# Variants of a minibinder against the RNA polymerase delta subunit of Lactococcus lactis

A helical tyrosine, flanked by aliphatic and small polar side chains, marked the site examined here. The target was the HTH HARE-type domain of the probable DNA-directed RNA polymerase subunit delta from Lactococcus lactis subsp. cremoris.

Target sequence: LSMIEVAHALLEQNGKEMQFSEIIRAIQDYLEKSDDEIKASISSFYTEINTDGSFIPLGNNVWALRSW

Starting 94-residue minibinder: NLEPLLEKTEEFRARVDEVAEKLTTKEQIEAFYEFIKELIKIAEEEGADDEGELSEASLKAVFRGFKRGIEVKGMSFKQAAENGLEVIDFMLNN

In silico complex, binder last:
Amino acid sequence: LSMIEVAHALLEQNGKEMQFSEIIRAIQDYLEKSDDEIKASISSFYTEINTDGSFIPLGNNVWALRSW
Amino acid sequence: NLEPLLEKTEEFRARVDEVAEKLTTKEQIEAFYEFIKELIKIAEEEGADDEGELSEASLKAVFRGFKRGIEVKGMSFKQAAENGLEVIDFMLNN
């Protein structure tokens, strides 16, 4: 599973908006990434979440799903 | 000053120029260049290269996210810059 696919599932499971840092830590836990691995991927993930139409920014880097 | 990072990569310069062409107000210009200056400053202070936490590729990805936030998500330049800098701070402190 990609990080962006996991992020979508996490928001659906959580049922409410999540801070970017909360999403990253949850992805790290789910995919069992080390701190070094998550740090290496976070900038690319930031690009992806800003590009993917399923995600809506609510301000202060808080993210929700468009379907809500 | 943006010149050190811009001299290191023509690709990054081109992406900066794309955004600069869209700037129409003094506030937008200030927010954009402050964001870019902070990226350059951090890259120079941390010694950014392919081996550091703030590799050139990572900085380009954050900048791309900044552009997408404005273009796709409708963020203001200020909002996108603040979000982008928060991501960088997260990378440095975790």
């Amino acid at each position: 599973l990609s990080m962006i696919e996991v992020a979508h599932a996490l928001l659906e499971q959580n049922g409410k908006e999540m801070q970017f840092s909360e999403i990253i830590r949850a992805i790290q836990d789910y995919l069992e990434k080390s701190d070094d691995e998550i740090k290496a991927s976070i900038s690319s993930f930031y690009t992806e979440i800003n590009t993917d139409g399923s995600f809506i920014p609510l301000g202060n880097n808080v993210w929700a799903l468009r379907s809500w | 000053n943006l010149e050190p990072l811009l001299e290191k990569t023509e690709e990054f310069r081109a992406r900066v120029d794309e955004v600069a062409e869209k700037l129409t107000t003094k506030e937008q210009i200030e927010a954009f260049y402050e964001f870019i200056k902070e990226l350059i400053k951090i890259a120079e202070e941390e010694g950014a290269d392919d081996e550091g936490e703030l590799s050139e590729a990572s900085l380009k990805a954050v900048f791309r996210g900044f552009k997408r936030g404005i273009e796709v998500k409708g963020m203001s330049f200020k909002q996108a810059a603040e979000n982008g800098l928060e991501v960088i701070d997260f990378m440095l402190n975790n």

All structures and binding effects were predicted by computation, and none was measured.

In the starting model, binder helix 4 covered target Y46 and the nonpolar side chains of F20, I24 and I42. Binder helix 3 ran along target S43, T47 and N50. Each variant was built on the best design so far, termed the current lead, and compared with it.

## M91W

Under M91W, interaction with the target was predicted to be disfavoured. Binder M91, in helix 4, had rested on target I42, whereas the tryptophan variant could not be placed reliably on the target. The rigid indole may have been too large for the space that methionine occupied. M91 was retained.

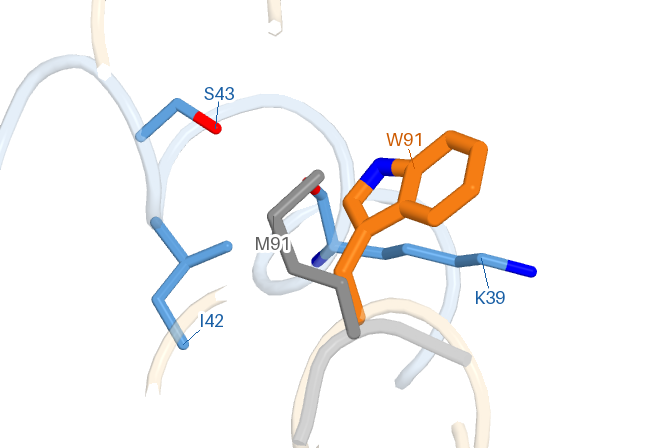
M91W, with the old side chain in gray, the new one in orange, and target K39, I42 and S43 in blue. Each close-up shows one of several predicted models, with close polar atoms joined by dashes; only those that persist from model to model count as bonds in the text.

## F90W

Taken on its own, F90W appeared binding-neutral in the model. Both rings at this helix 4 position lay against target I24, R25 and I42, and tryptophan exchanged a contact with target S21 for one with K39. The patch seemed to accept a larger ring here without benefit, and the starting design remained the current lead.

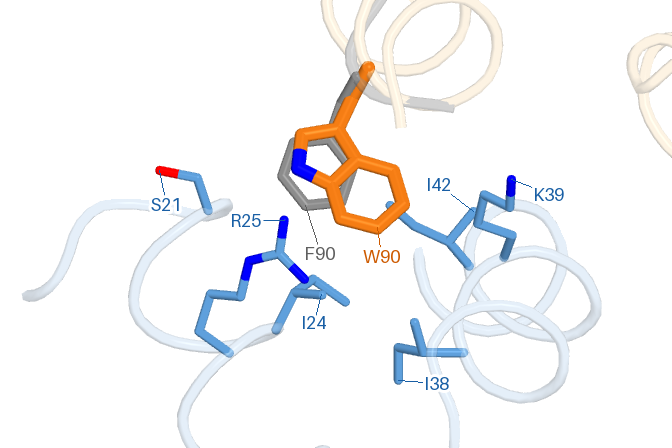
F90W beside target S21, I24, R25, I38, K39 and I42.

## E86S

Predicted affinity increased following E86S. Glutamate and serine at this helix 4 position both formed a hydrogen bond with target N61, so the contacts alone did not explain the gain. A short, neutral side chain may have made that bond at a lower cost in lost mobility and desolvation. The mutation was carried forward.

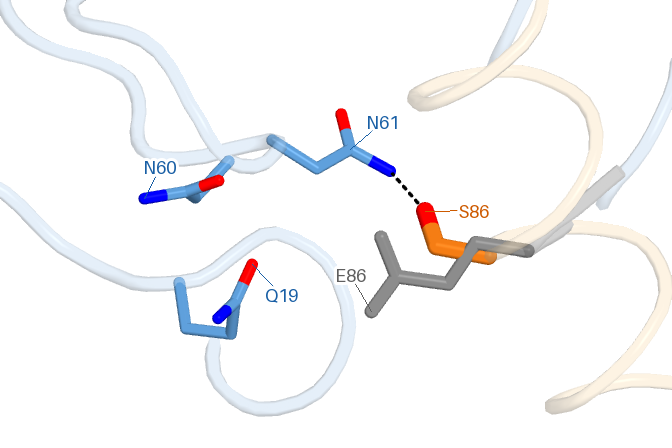
E86S with target Q19, N60 and N61.

## N1S/S58N

Under N1S/S58N, the modelled interaction was probably disfavoured. The binder's first residue made no persistent target contact in either form. In helix 3, binder S58 had only grazed target S43, whereas asparagine formed a hydrogen bond with it. The added bond offered no explanation for the likely decline, and neither mutation was kept.

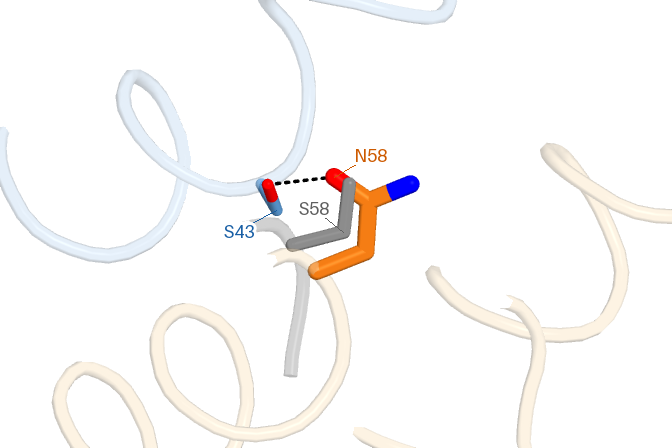
S58N beside target S43.

## V72L/V87F

Taken together, V72L and V87F appeared neutral for predicted binding. Leucine in helix 3 turned a marginal approach to target T51 into packing. Phenylalanine in helix 4 kept valine's contacts with target F20 and Y46 and also reached I42 and S43. However, backbone hydrogen bonds from binder A61 to target T47 and from binder G84 to target Y46 were lost, perhaps cancelling the extra packing. The current lead was unchanged.

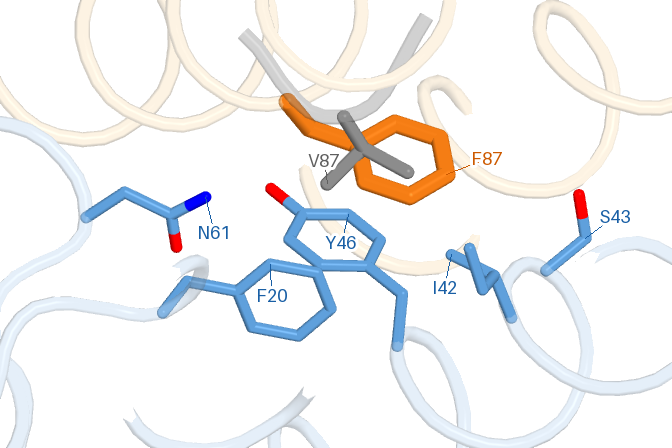
V87F among target F20, I42, S43, Y46 and N61.

## E53G/M75E

Computed affinity rose greatly following E53G/M75E, both in binder loops. Binder E53 had formed a salt bridge with target K39 in the starting model but had no stable partner in the current lead, and glycine only brushed target K39 and A40. At binder position 75, glutamate kept methionine's contact with target P57 and lost that with W63.

Elsewhere, the backbone of binder S58 gained a hydrogen bond to target S43, while binder V87 and F90 reached target I42 and I38, respectively. Glycine's backbone freedom may have let the helices settle more closely, but neither mutation was tested alone. Both were carried forward.

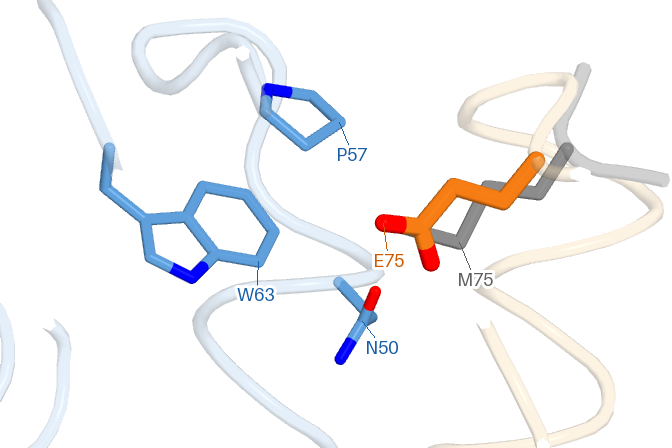
M75E with target N50, P57 and W63.

## G52P/F90W

Under G52P/F90W, the interaction was predicted to be essentially unaffected. Binder G52, in a loop, had lain at the edge of contact with target A40, whereas proline rested on target D36 and K39. Tryptophan kept most of phenylalanine's partners but lost target I38. The pair could have combined neutral or opposing effects, and it was not adopted.

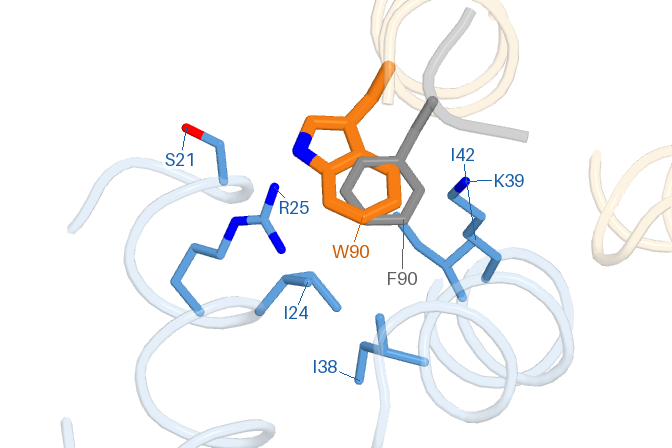
F90W with target S21, I24, R25, I38, K39 and I42.

## A61R/F90L

Taken together, A61R and F90L appeared to disfavour predicted binding strongly. Arginine in helix 3 kept alanine's contacts and added hydrogen bonds to target S43 and S44. Leucine gave up target R25, I38 and K39 in exchange for F20 and S21. Hydrogen bonds from binder S58, R68 and G84 also disappeared. Either crowding by arginine or removal of the aromatic ring could have been responsible, and both mutations were discarded.

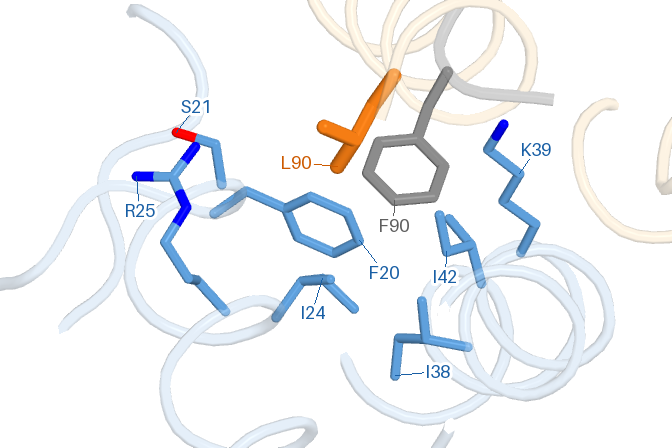
F90L among target F20, S21, I24, R25, I38, K39 and I42.

## F90W on the E53G/M75E/E86S background

Relative to the current lead, predicted affinity decreased following F90W alone. Tryptophan held target I38, K39 and I42 but lost I24 and R25, and binder V87 no longer reached target I42. New hydrogen bonds from binder N94 apparently did not compensate. Because the same mutation had been neutral in the starting design, tolerance of the larger ring seemed to depend on the surrounding sequence. F90 was retained.

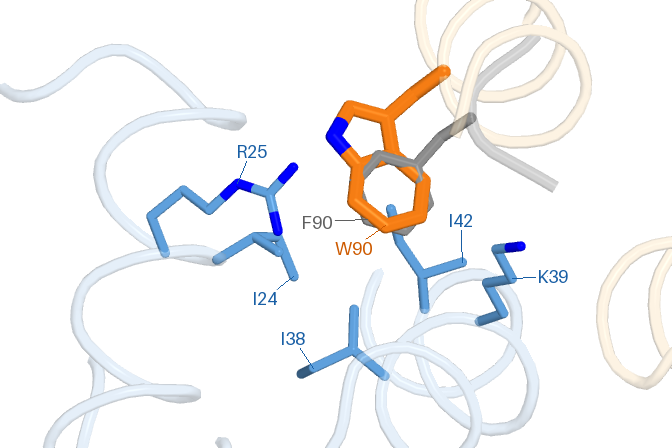
F90W against target I24, R25, I38, K39 and I42.

## K73M

Under K73M, the interaction was predicted to be strongly disfavoured. Binder K73, in helix 3, had lain against target N50 and P57 while forming hydrogen bonds to the backbone of target D52 and F55. The variant had no dependable bound arrangement. Methionine resembles lysine's nonpolar stem but cannot donate hydrogen bonds to carbonyls, suggesting that the ammonium group anchored this end of the interface. Lysine was kept.

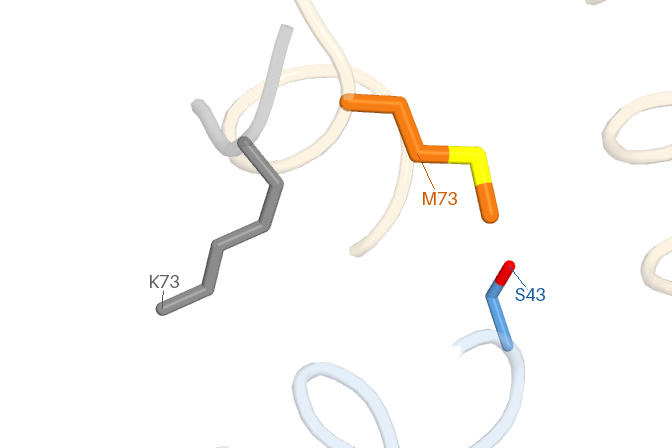
K73M, with the old binder laid onto the new pose and target S43 drawn.

## R68S/E75L

As a pair, R68S and E75L appeared to weaken modelled binding greatly. Serine in helix 3 preserved arginine's contact with target N50 and hydrogen bond to T51, but not its packing against T51. Leucine touched target P57 as glutamate had. Farther away, binder V87 lost target I42, and binder F90 lost target I24 and I38. This loosening of helix 4 may have mattered, but it could not be assigned to either mutation. Neither was kept.

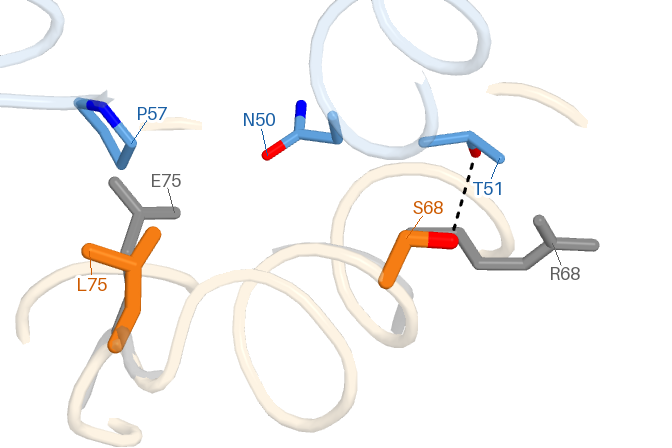
R68S/E75L with target N50, T51 and P57.

## M91I

Predicted affinity fell sharply following M91I. Isoleucine still met target I42, but binder N83 lost its packing against target Y46, binder R68 lost its hydrogen bond to target T51, and binder E51 approached the similarly charged target D36. A shorter, β-branched side chain may have shifted the seating of the binder despite remaining nonpolar. The current lead was retained.

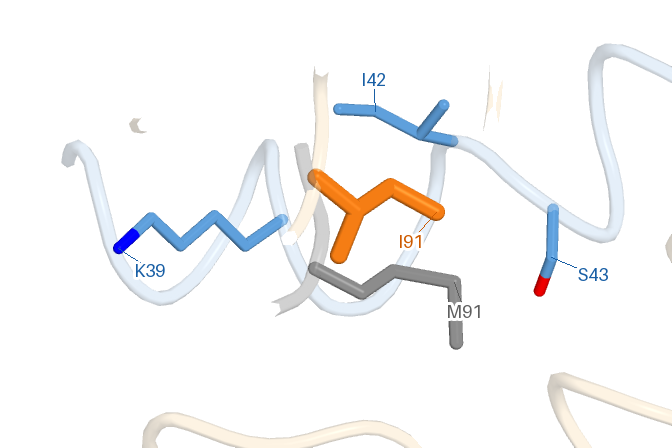
M91I beside target K39, I42 and S43.

## R68K

Under R68K, the computed interaction was strongly disfavoured. Lysine still touched target T51 but lacked arginine's hydrogen bond to it and its contact with target N50. Binder K73 also lost target P57, and binder E51 again neared target D36. Positive charge alone thus seemed insufficient to preserve the arrangement, and the mutation was dropped.

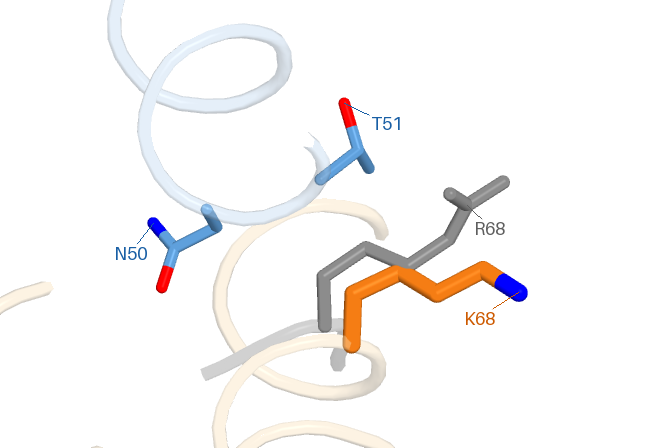
R68K with target N50 and T51.

## G84D/V87W

Taken together, G84D and V87W appeared highly unfavourable for predicted binding. In helix 4, the backbone of binder G84 had formed a hydrogen bond with target Y46, and binder V87 had fitted among target F20, I42 and Y46. No reliable complex emerged for the variant. A buried carboxylate, an oversized indole or both could have obstructed the approach to the tyrosine. Neither mutation was carried forward.

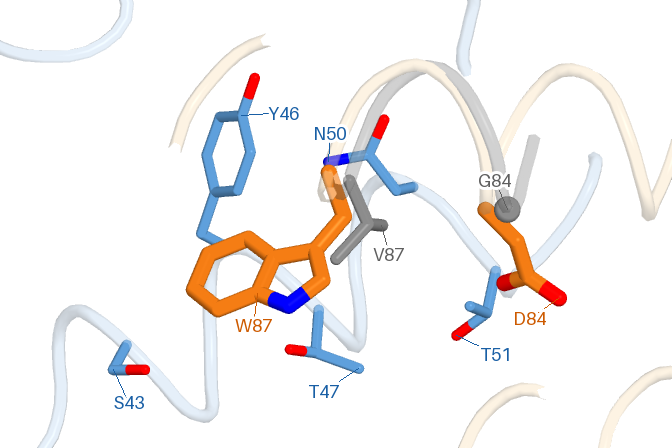
G84D/V87W, with the old binder laid onto the new pose and target S43, Y46, T47, N50 and T51 drawn.

## G52P

Predicted affinity increased slightly following G52P alone. Proline replaced glycine's glancing contact at target A40 with packing on target D36, while target S43 gained a contact with binder V87 and lost one with binder V62. The added surface or a stiffer loop may have helped, and this benefit may earlier have offset a cost of tryptophan in G52P/F90W. The variant became the current lead.

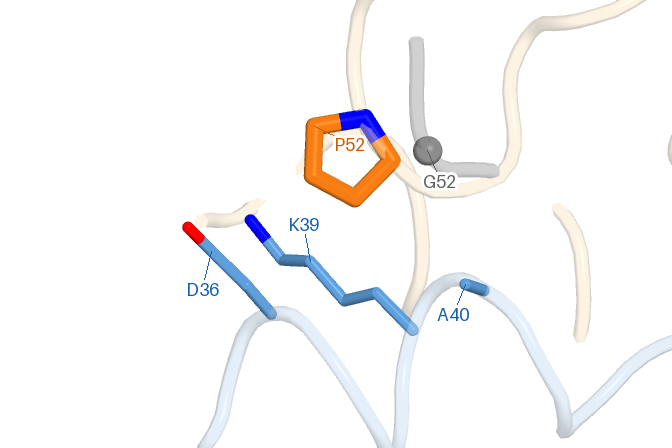
G52P near target D36, K39 and A40.

## R68A

Under R68A, the interaction was predicted to be largely unaffected. Alanine maintained the contact with target N50, which was arginine's only partner in this lead, although the backbone of binder G65 lost a hydrogen bond to target T47. Arginine therefore seemed dispensable here, and its absence alone may not explain the earlier declines, which arose on a lead where it also bonded to target T51. R68 was retained.

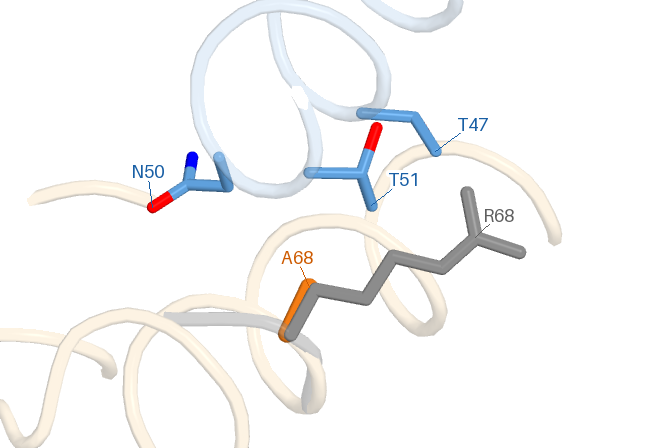
R68A with target T47, N50 and T51.

## P52Y

Taken on its own, P52Y appeared binding-neutral in the prediction. Tyrosine kept the loop's contact with target D36 and added A40, but binder G65, V87 and F90 lost contacts with target T47, S43 and R25, respectively. Proline's rigidity was apparently not essential, and contact with target D36 may have been the useful shared feature. The current lead was unchanged.

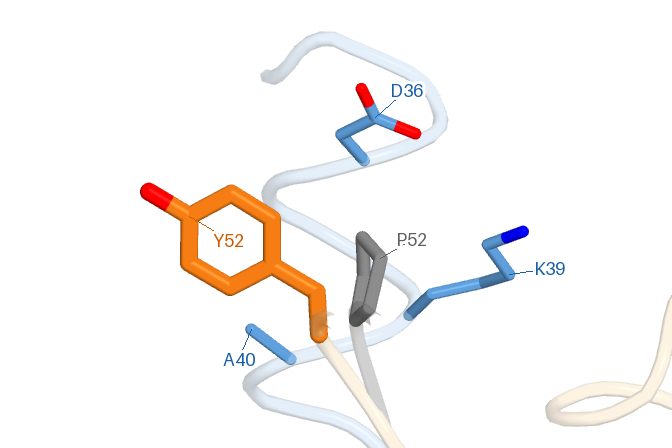
P52Y near target D36, K39 and A40.

## M91Q

Relative to the current lead, computed affinity decreased following M91Q. Glutamine reached target I42 as methionine had, but a polar amide probably paid a desolvation cost against that aliphatic side chain. Binder K73 also lost a contact with target W63. Methionine was kept.

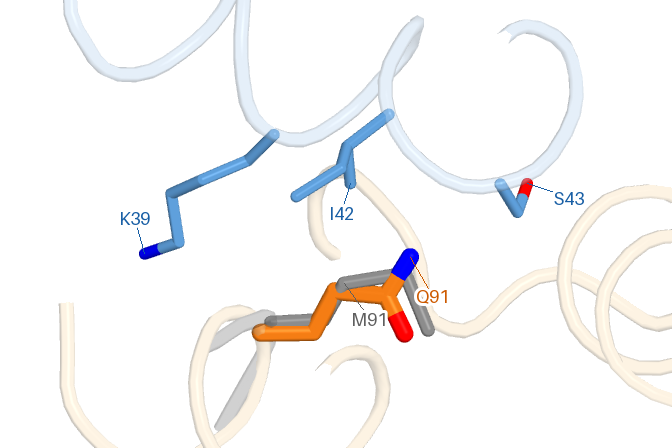
M91Q beside target K39, I42 and S43.

## The resulting design and the preferences of the site

The best design overall carried G52P/E53G/M75E/E86S. It was predicted to bind far better than the starting design, and its interface was modelled with confidence.

Final sequence: NLEPLLEKTEEFRARVDEVAEKLTTKEQIEAFYEFIKELIKIAEEEGADDEPGLSEASLKAVFRGFKRGIEVKGESFKQAAENGLSVIDFMLNN

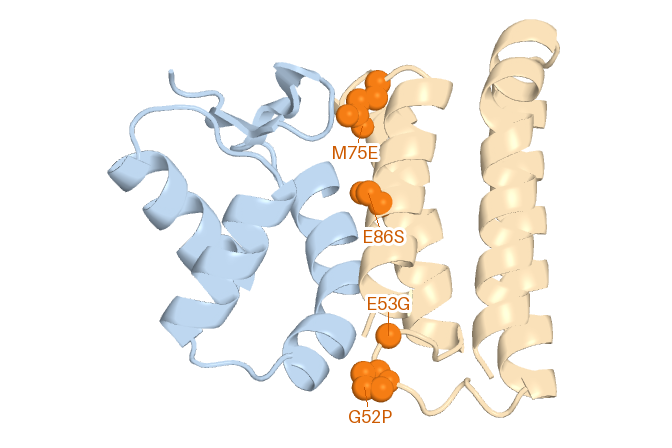
The whole final complex, with the target in pale blue, the binder in pale orange and the side chains that differ from the start as orange spheres.

The predictions favoured a closely fitted nonpolar face on binder helix 4. This comprised G84 beside target Y46, a compact V87 among target F20, I42 and Y46, an aromatic F90 spanning target I24, R25, I38, K39 and I42, and a flexible, unbranched M91 on target I42. On helix 3, they favoured a lysine at position 73 that could donate hydrogen bonds to the backbone of target D52 and F55.

At the periphery of the binder, the predictions preferred serine to glutamate at position 86, opposite target N61, and favoured G53 and E75 as a pair. Proline or tyrosine served at position 52, against target D36. With proline there, position 68 accepted either arginine or alanine.

The predictions argued against a bulky, β-branched or polar replacement at binder position 91, methionine at 73 and lysine at 68. Tryptophan at 90 was neutral at best, and A61R/F90L, R68S/E75L and G84D/V87W were strongly disfavoured as pairs. Larger side chains and added hydrogen bonds generally brought no predicted benefit when existing packing or backbone hydrogen bonds were lost alongside them.